A tryptophan set among leucines and a phenylalanine marked the helical binding site on the target, a peptidoglycan-binding protein from Streptomyces. The binder was a 65-residue minibinder with three helices. All structures and changes in binding described here were predicted, and none was measured.

Target sequence: MDDDEIDRHVFEKLDEMEGVLTTRPEFGDFASWPANAQLATLSMCWALGPKFPFPKFQGHVASRNWVGAADECHFTPDVGTIIIRNKLDRAHLLLADKVEVQGLPTEQIALDLSDVFGVQGALLTLGFKPLAQDGADGPRTRGKVTEFQSANGLAQNGAFNDPDTVSGLASQLSGLGFTVFGV

Starting design: MPDTFKSIEEAAEAMIELRQKAARSGNPKHYFAAILLREEVLEAERTGEISERALNYFRLIGEEL

Here is the predicted structure of the unmutated complex.
Amino acid sequence: MDDDEIDRHVFEKLDEMEGVLTTRPEFGDFASWPANAQLATLSMCWALGPKFPFPKFQGHVASRNWVGAADECHFTPDVGTIIIRNKLDRAHLLLADKVEVQGLPTEQIALDLSDVFGVQGALLTLGFKPLAQDGADGPRTRGKVTEFQSANGLAQNGAFNDPDTVSGLASQLSGLGFTVFGV
Amino acid sequence: MPDTFKSIEEAAEAMIELRQKAARSGNPKHYFAAILLREEVLEAERTGEISERALNYFRLIGEEL
Repeated sequence: MDDDEIDRHVFEKLDEMEGVLTTRPEFGDFASWPANAQLATLSMCWALGPKFPFPKFQGHVASRNWVGAADECHFTPDVGTIIIRNKLDRAHLLLADKVEVQGLPTEQIALDLSDVFGVQGALLTLGFKPLAQDGADGPRTRGKVTEFQSANGLAQNGAFNDPDTVSGLASQLSGLGFTVFGV
Repeated sequence: MPDTFKSIEEAAEAMIELRQKAARSGNPKHYFAAILLREEVLEAERTGEISERALNYFRLIGEEL
């Protein structure tokens, strides 16, 4: 979305893009996809428009091969904010695969705590801001991990992969209704 | 009905609420809107300025909350 669409609601725009997307053969059952696959695909629609020409991605989603789709969702050139978008879209498609393969509820958004990128997203979801979700374990990330640890009576070591910290994040996110991986 | 965010802090709170609302609703569009807000909140916090694009997103998303 850009400035010439100032009168349109974000959700109206998303609904319109979904409407166009679902007229395409590979996307007809979009609403039945795991929530994470819908997320990644909406992200692509937002950046490129719903008619984006990604034939390999399209073939993968048509066969519900979310891992293959994760390998084909990236934009080029891979610079600036596109790097983070590409990483996020890939992560969501990989989570869509885990949800589907394990027979978990497809309507629940899945989160992954197995790396710093996922833990950053978890911290943001739980209100530990400001924080970039960039996959870098820098001072701000370690600070927000420490804030979570302090708030929860945990050892304040700032380590995103501390087992008690990961368990605490998972417990709170599951309590909100997320599916949680990477414990 | 329509609300607009009056500060970066209000937008950041809406971003958190949208992430959590997505879990309750099962609607991935709520989570995607939170992703858009996060990018604009982070940029505004880094620069100390709210861009015209960020103001537009804050307004549009605030109206839906």

At the start, binder helix 2 placed F32 and L36 against that tryptophan, target W46. Helix 1 ran past target L124, T125 and K129, while helix 3 lay near the target's N-terminus. Each mutant was made from the template, the best design up to that point, and compared with it.

## Mutant 1: L36M, E64M

With L36M and E64M, the design ranked far lower than the template. Binder L36 had rested on target W46, and binder E64 on target F11. The mutant could not be placed reliably on the target, so there were no new contacts to show which methionine mattered.

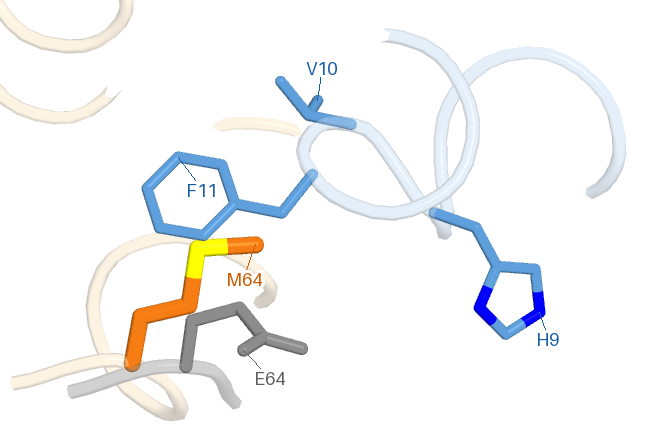
E64M beside target H9, V10 and F11, with the old side chain gray, the new one orange and target residues blue. These views use one predicted model apiece and draw its polar contacts as dashes; the discussion ignores those that don't recur across predictions.

## Mutant 2: G26E, E52R

G26E and E52R made a much poorer predicted binder. Binder G26, in a loop, had only grazed target E107, and binder E52 in helix 3 had no lasting contact. No dependable complex emerged. The loop may have needed glycine's flexibility, or the new glutamate may have repelled target E107, but neither mutation was tested alone.

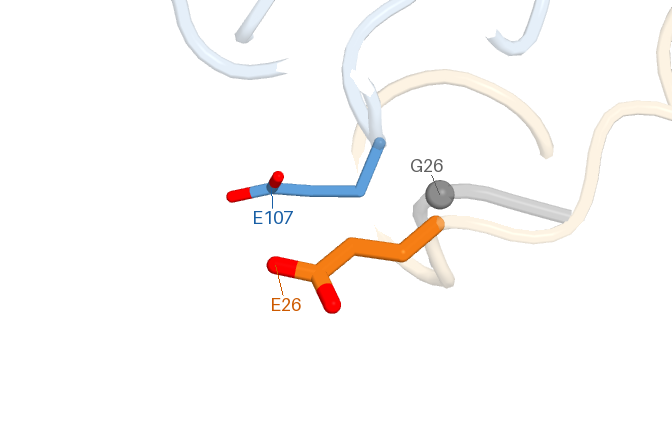
G26E near target E107.

## Mutant 3: R38M

R38M ranked higher and became the template. Both side chains reached from helix 2 to target L124, and an uncharged methionine plausibly suited that hydrophobic neighbour better. Elsewhere, binder E13 gained a salt bridge to target K129, binder M15 reached target L124, and binder F32 met target R85.

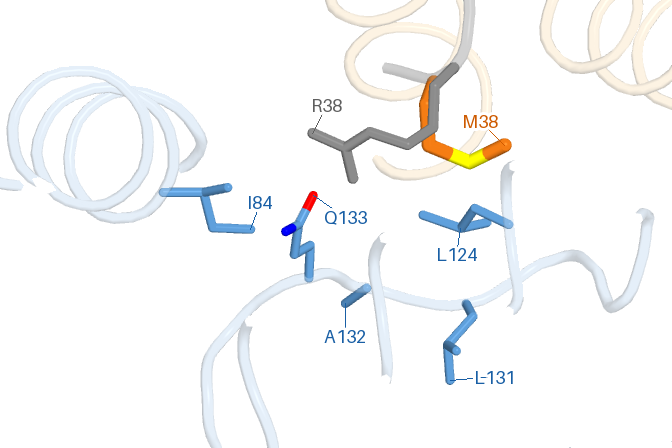
R38M among target I84, L124, L131, A132 and Q133.

## Mutant 4: A23M

A23M ranked far lower. The helix 1 alanine had nestled against target L176, G177 and F178; methionine traded target L176 for I109. Binder M15 and F32 lost their recently gained contacts, and binder K29 left target L42. The long, flexible side chain may have altered how both helices sat.

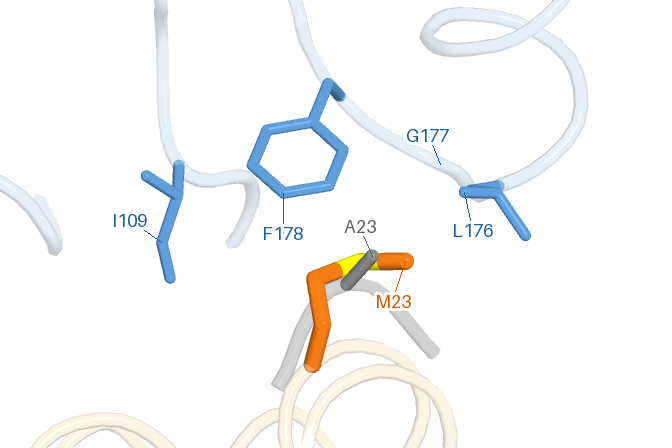
A23M with target I109, L176, G177 and F178.

## Mutant 5: Q20F

Q20F was a poorer predicted binder. Phenylalanine kept the helix 1 contact with target L176 but could not replace glutamine's hydrogen bond to the backbone of target T125. Binder A23 also withdrew from target L176 and G177. A new hydrogen bond from binder Y31 to target T125 apparently did not compensate.

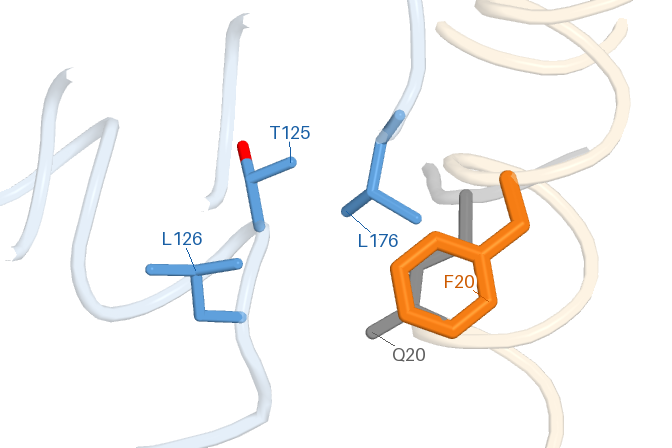
Q20F next to target T125, L126 and L176.

## Mutant 6: E9G, E63K

E9G with E63K left the ranking essentially unchanged, and the template was kept. Binder E9 had only brushed target K129, and glycine made no stable contact. In helix 3, lysine settled against target H9, which glutamate had scarcely reached. Both positions seemed peripheral, although opposing effects could have cancelled.

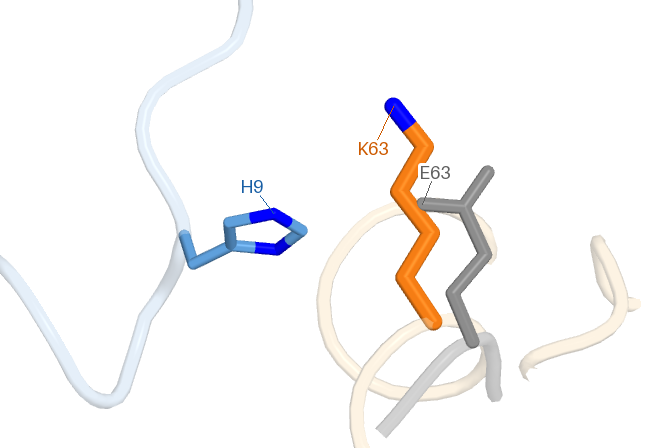
E63K beside target H9.

## Mutant 7: A23P, R24K

The pair A23P and R24K ranked far below the template. The binder shifted, leaving proline against target T125 instead of target L176, G177 and F178. Lysine, like the arginine before it, made only glancing contact, and binder F32 lost target L39 and R85. Proline lacks a backbone amide hydrogen and may have distorted helix 1, though its effect was not isolated.

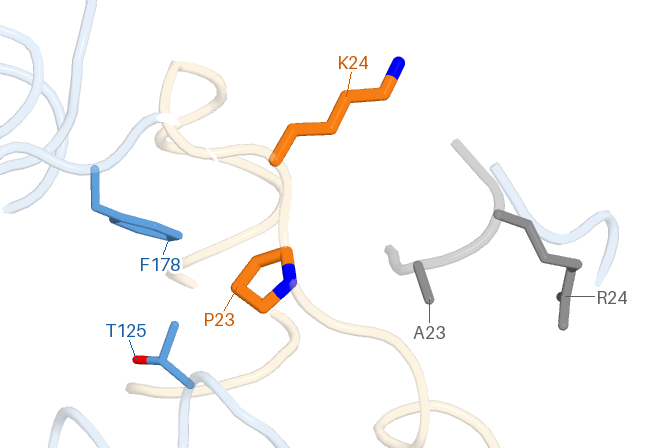
A23P and R24K near target T125 and F178, with the old binder laid onto the new pose.

## Mutant 8: A23S, A33I

Combining A23S with A33I gave a poorer predicted binder. Serine stayed on target F178 and hydrogen-bonded to the backbone of target L176, while isoleucine in helix 2 extended the contact with target F11 to V10 and L14. Losses elsewhere may have outweighed these gains: binder E13, M15 and K29 parted from target K129, L124 and L42, respectively.

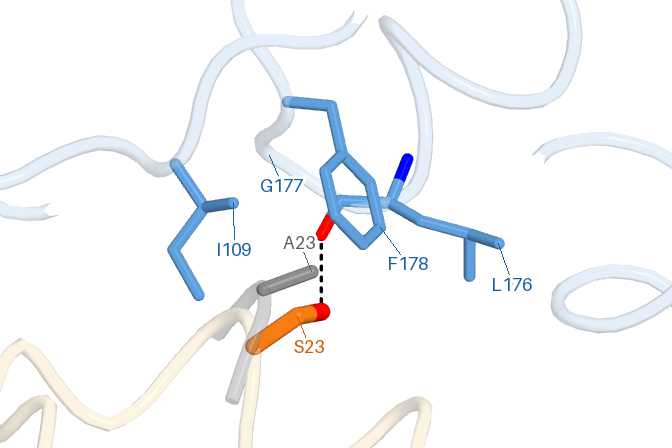
A23S with target I109, L176, G177 and F178.

## Mutant 9: I16Y, Y31Q

I16Y and Y31Q together ranked higher, and both were carried forward. In helix 1, isoleucine had touched target G127 and K129, whereas tyrosine spanned target L124 and K129. In helix 2, glutamine retained target L39 and I109 but gave up F178. An aromatic ring can cover both a leucine and the aliphatic stem of a lysine, and the smaller glutamine may have eased crowding. Either could have produced the gain.

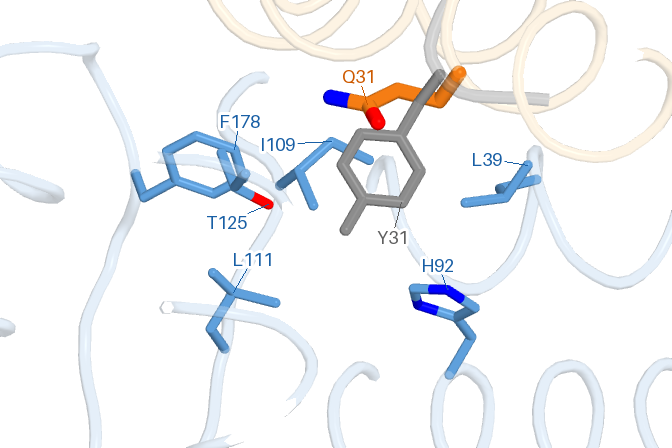
Y31Q among target L39, H92, I109, L111, T125 and F178.

## Mutant 10: Y16W, E39D

Y16W plus E39D ranked much lower. Binder E39 in helix 2 had lain against target T81 and formed a salt bridge with target R85; aspartate, a methylene shorter, held neither. Tryptophan added target T125 and G127, but binder E13 lost its salt bridge and binder Q20 its backbone hydrogen bond. Lost polar contacts on either helix could have accounted for the drop.

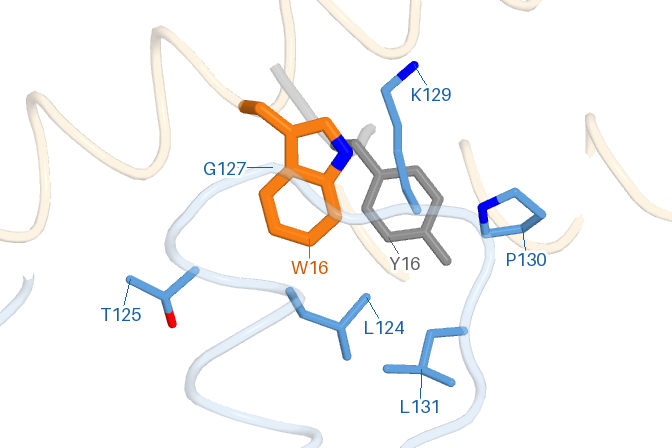
Y16W with target L124, T125, G127, K129, P130 and L131.

## Mutant 11: R19W, A23Y

R19W and A23Y produced a better predicted binder, which became the template. Arginine had touched target L124, and tryptophan covered T125 as well. Alanine had touched target F178, whereas tyrosine reached target I109 and hydrogen-bonded to target H92. Binder R24 also gained a backbone hydrogen bond with target Q108.

Position 23 could therefore hold a large residue, at least in this background. A rigid ring with a polar tip may have supplied what methionine lacked, although the gain could not be divided between the two mutations.

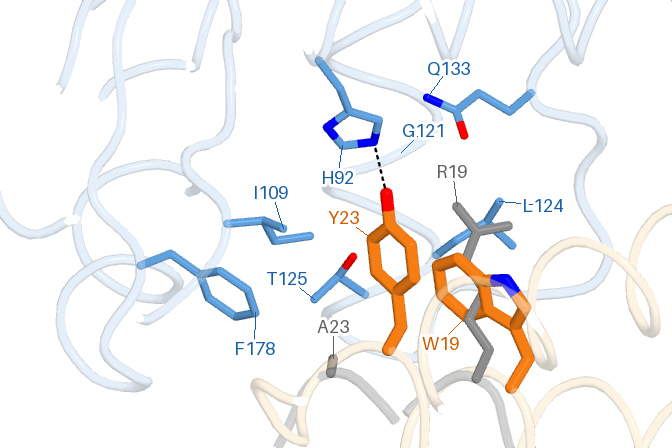
A23Y and R19W among target H92, I109, L124, T125 and F178.

## Mutant 12: Y16W, Q31L

The mutant carrying Y16W and Q31L ranked lower. In the template, binder Y16 hydrogen-bonded to the backbone of target L131; tryptophan bonded to that of target L124 instead and left target P130. Leucine preserved the packing against target L39 and I109 but could not make glutamine's hydrogen bond to target Q108. Binder Y23 and R24 also lost their bonds to target H92 and Q108, suggesting that these polar contacts supported one another.

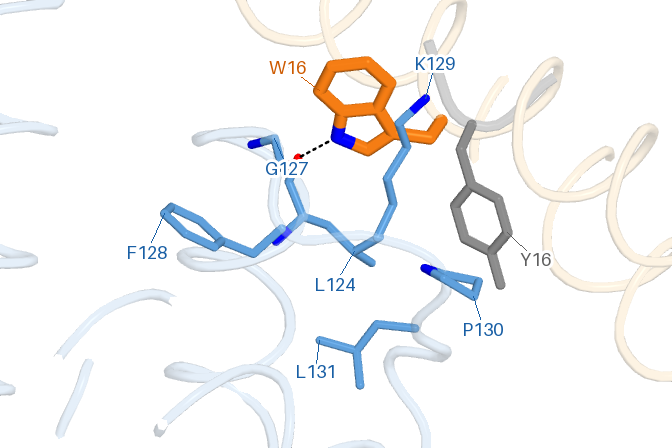
Y16W alongside target L124 and the stretch from G127 to L131.

## Mutant 13: S25Y, I61M

S25Y with I61M was a far poorer predicted binder. Serine had skimmed target Q108 and tyrosine found no steady partner, while methionine stayed on target F11 as isoleucine had. These local contacts did not explain so large a drop. Helix 1 may have been unsettled, since binder W19 lost its packing with target T125 and binder Q20 its hydrogen bond there.

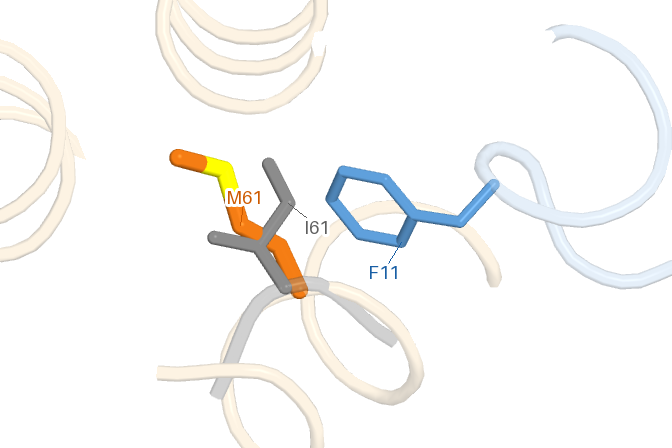
I61M beside target F11.

## Mutant 14: Y16W, Y23H

Y16W and Y23H ranked far lower. Tryptophan kept the packing against target L124, K129 and P130, but not the hydrogen bond to target L131. Histidine lost tyrosine's contacts with target H92 and I109 and only grazed target T125 and F178, perhaps for lack of reach. The bonds from binder R24 and Q31 to target Q108 also disappeared.

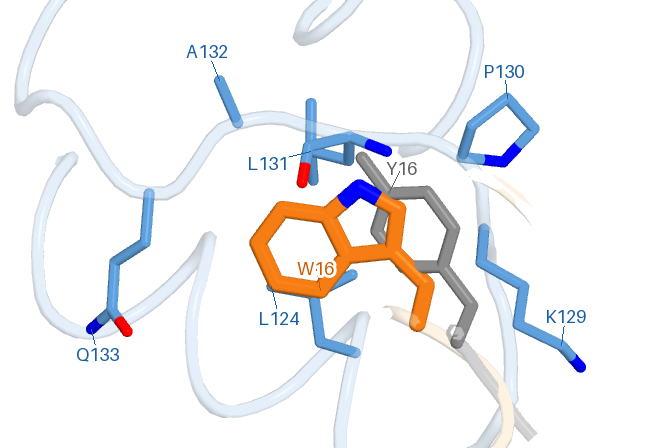
Y16W near target L124 and the stretch from K129 to Q133.

## Mutant 15: P28V, R59F

P28V and R59F ranked about level with the template and were not kept. Early in helix 2, valine retained proline's contacts with target A35 and Q38, though not L39. Binder position 59 in helix 3 had no persistent contact as either arginine or phenylalanine. Such modest changes were consistent with the result.

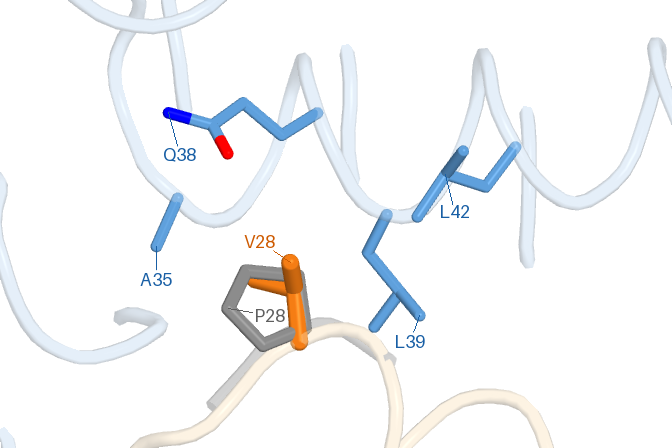
P28V with target A35, Q38, L39 and L42.

## Mutant 16: Y16D

Y16D was a comparable predicted binder, and the template kept its tyrosine. Aspartate reproduced the packing against target L124, K129 and P130 and the hydrogen bond to the backbone of target L131. The salt bridge to target K129 passed from binder E13 to E17, and binder Q20 lost its bond to target T125 at no evident net cost. The contacts made at position 16 seemed to matter more than having a ring.

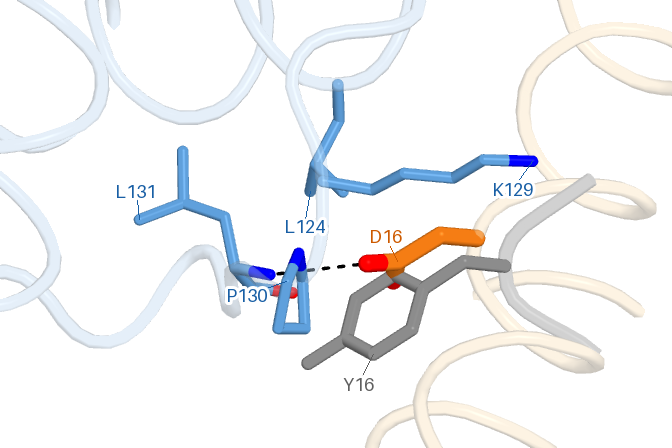
Y16D beside target L124, K129, P130 and L131.

## Mutant 17: E39Y

E39Y ranked far below the template. Glutamate had touched target T81 and paired with target R85, whereas the tyrosine mutant yielded no trustworthy placement. The missing charge, the added bulk or both may have been responsible. Together with the E39D mutant, this suggested a need for an acid of glutamate's length.

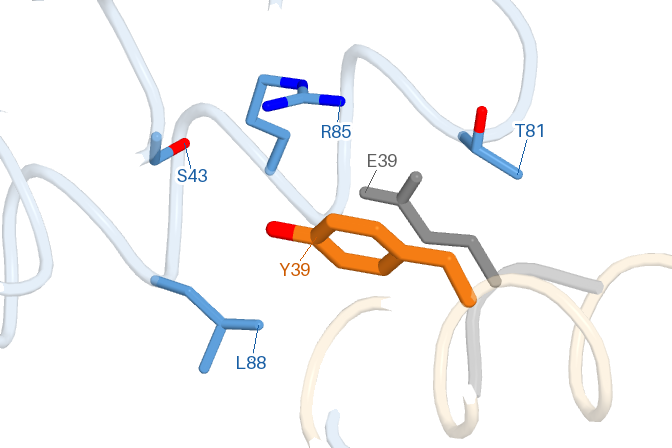
E39Y among target S43, T81, R85 and L88.

## The final design

Mutant 11 was the best overall, carrying I16Y, R19W, A23Y, Y31Q and R38M. It ranked far higher than the starting design, and its interface was predicted with confidence.

Final sequence: MPDTFKSIEEAAEAMYELWQKAYRSGNPKHQFAAILLMEEVLEAERTGEISERALNYFRLIGEEL

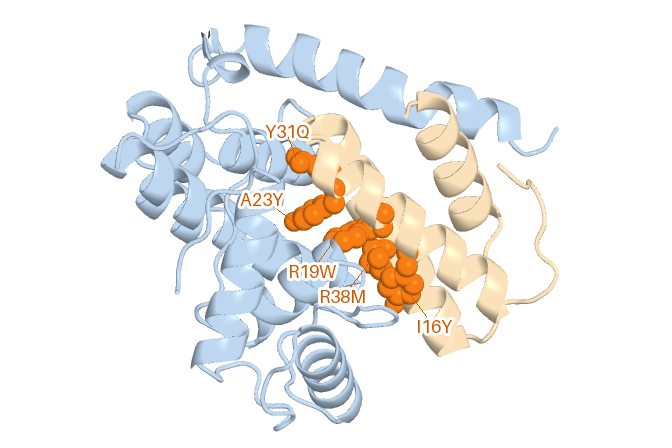
The whole final complex, with the target pale blue, the binder pale orange and side chains that differ from the start as orange spheres.

## What the target wanted

The predictions favored a hydrophobic centre bordered by well-placed polar groups. Binder F32 and L36 covered target W46, binder I35 met target L39 and L88, and binder H30, A33, I61 and E64 surrounded target F11, although none of these was mutated alone. Single mutations supported methionine over arginine at binder position 38, glutamine over phenylalanine at 20, and glutamate over tyrosine at 39, facing target R85.

Paired mutations favored binder W19 over target L124 and T125, binder Y23 reaching target H92, and binder Q31 bonding to target Q108. Binder position 16 accepted tyrosine or aspartate, each hydrogen-bonded to the backbone of target L131.

The predictions argued against methionine at binder position 23 and, less cleanly, against proline, serine or histidine there, aspartate at 39 and leucine at 31. Tryptophan at 16 ranked lower every time, though always with a second mutation. The pairs L36M with E64M, G26E with E52R, and S25Y with I61M were also best avoided. Extra local packing generally did not help when salt bridges or hydrogen bonds were lost along with it.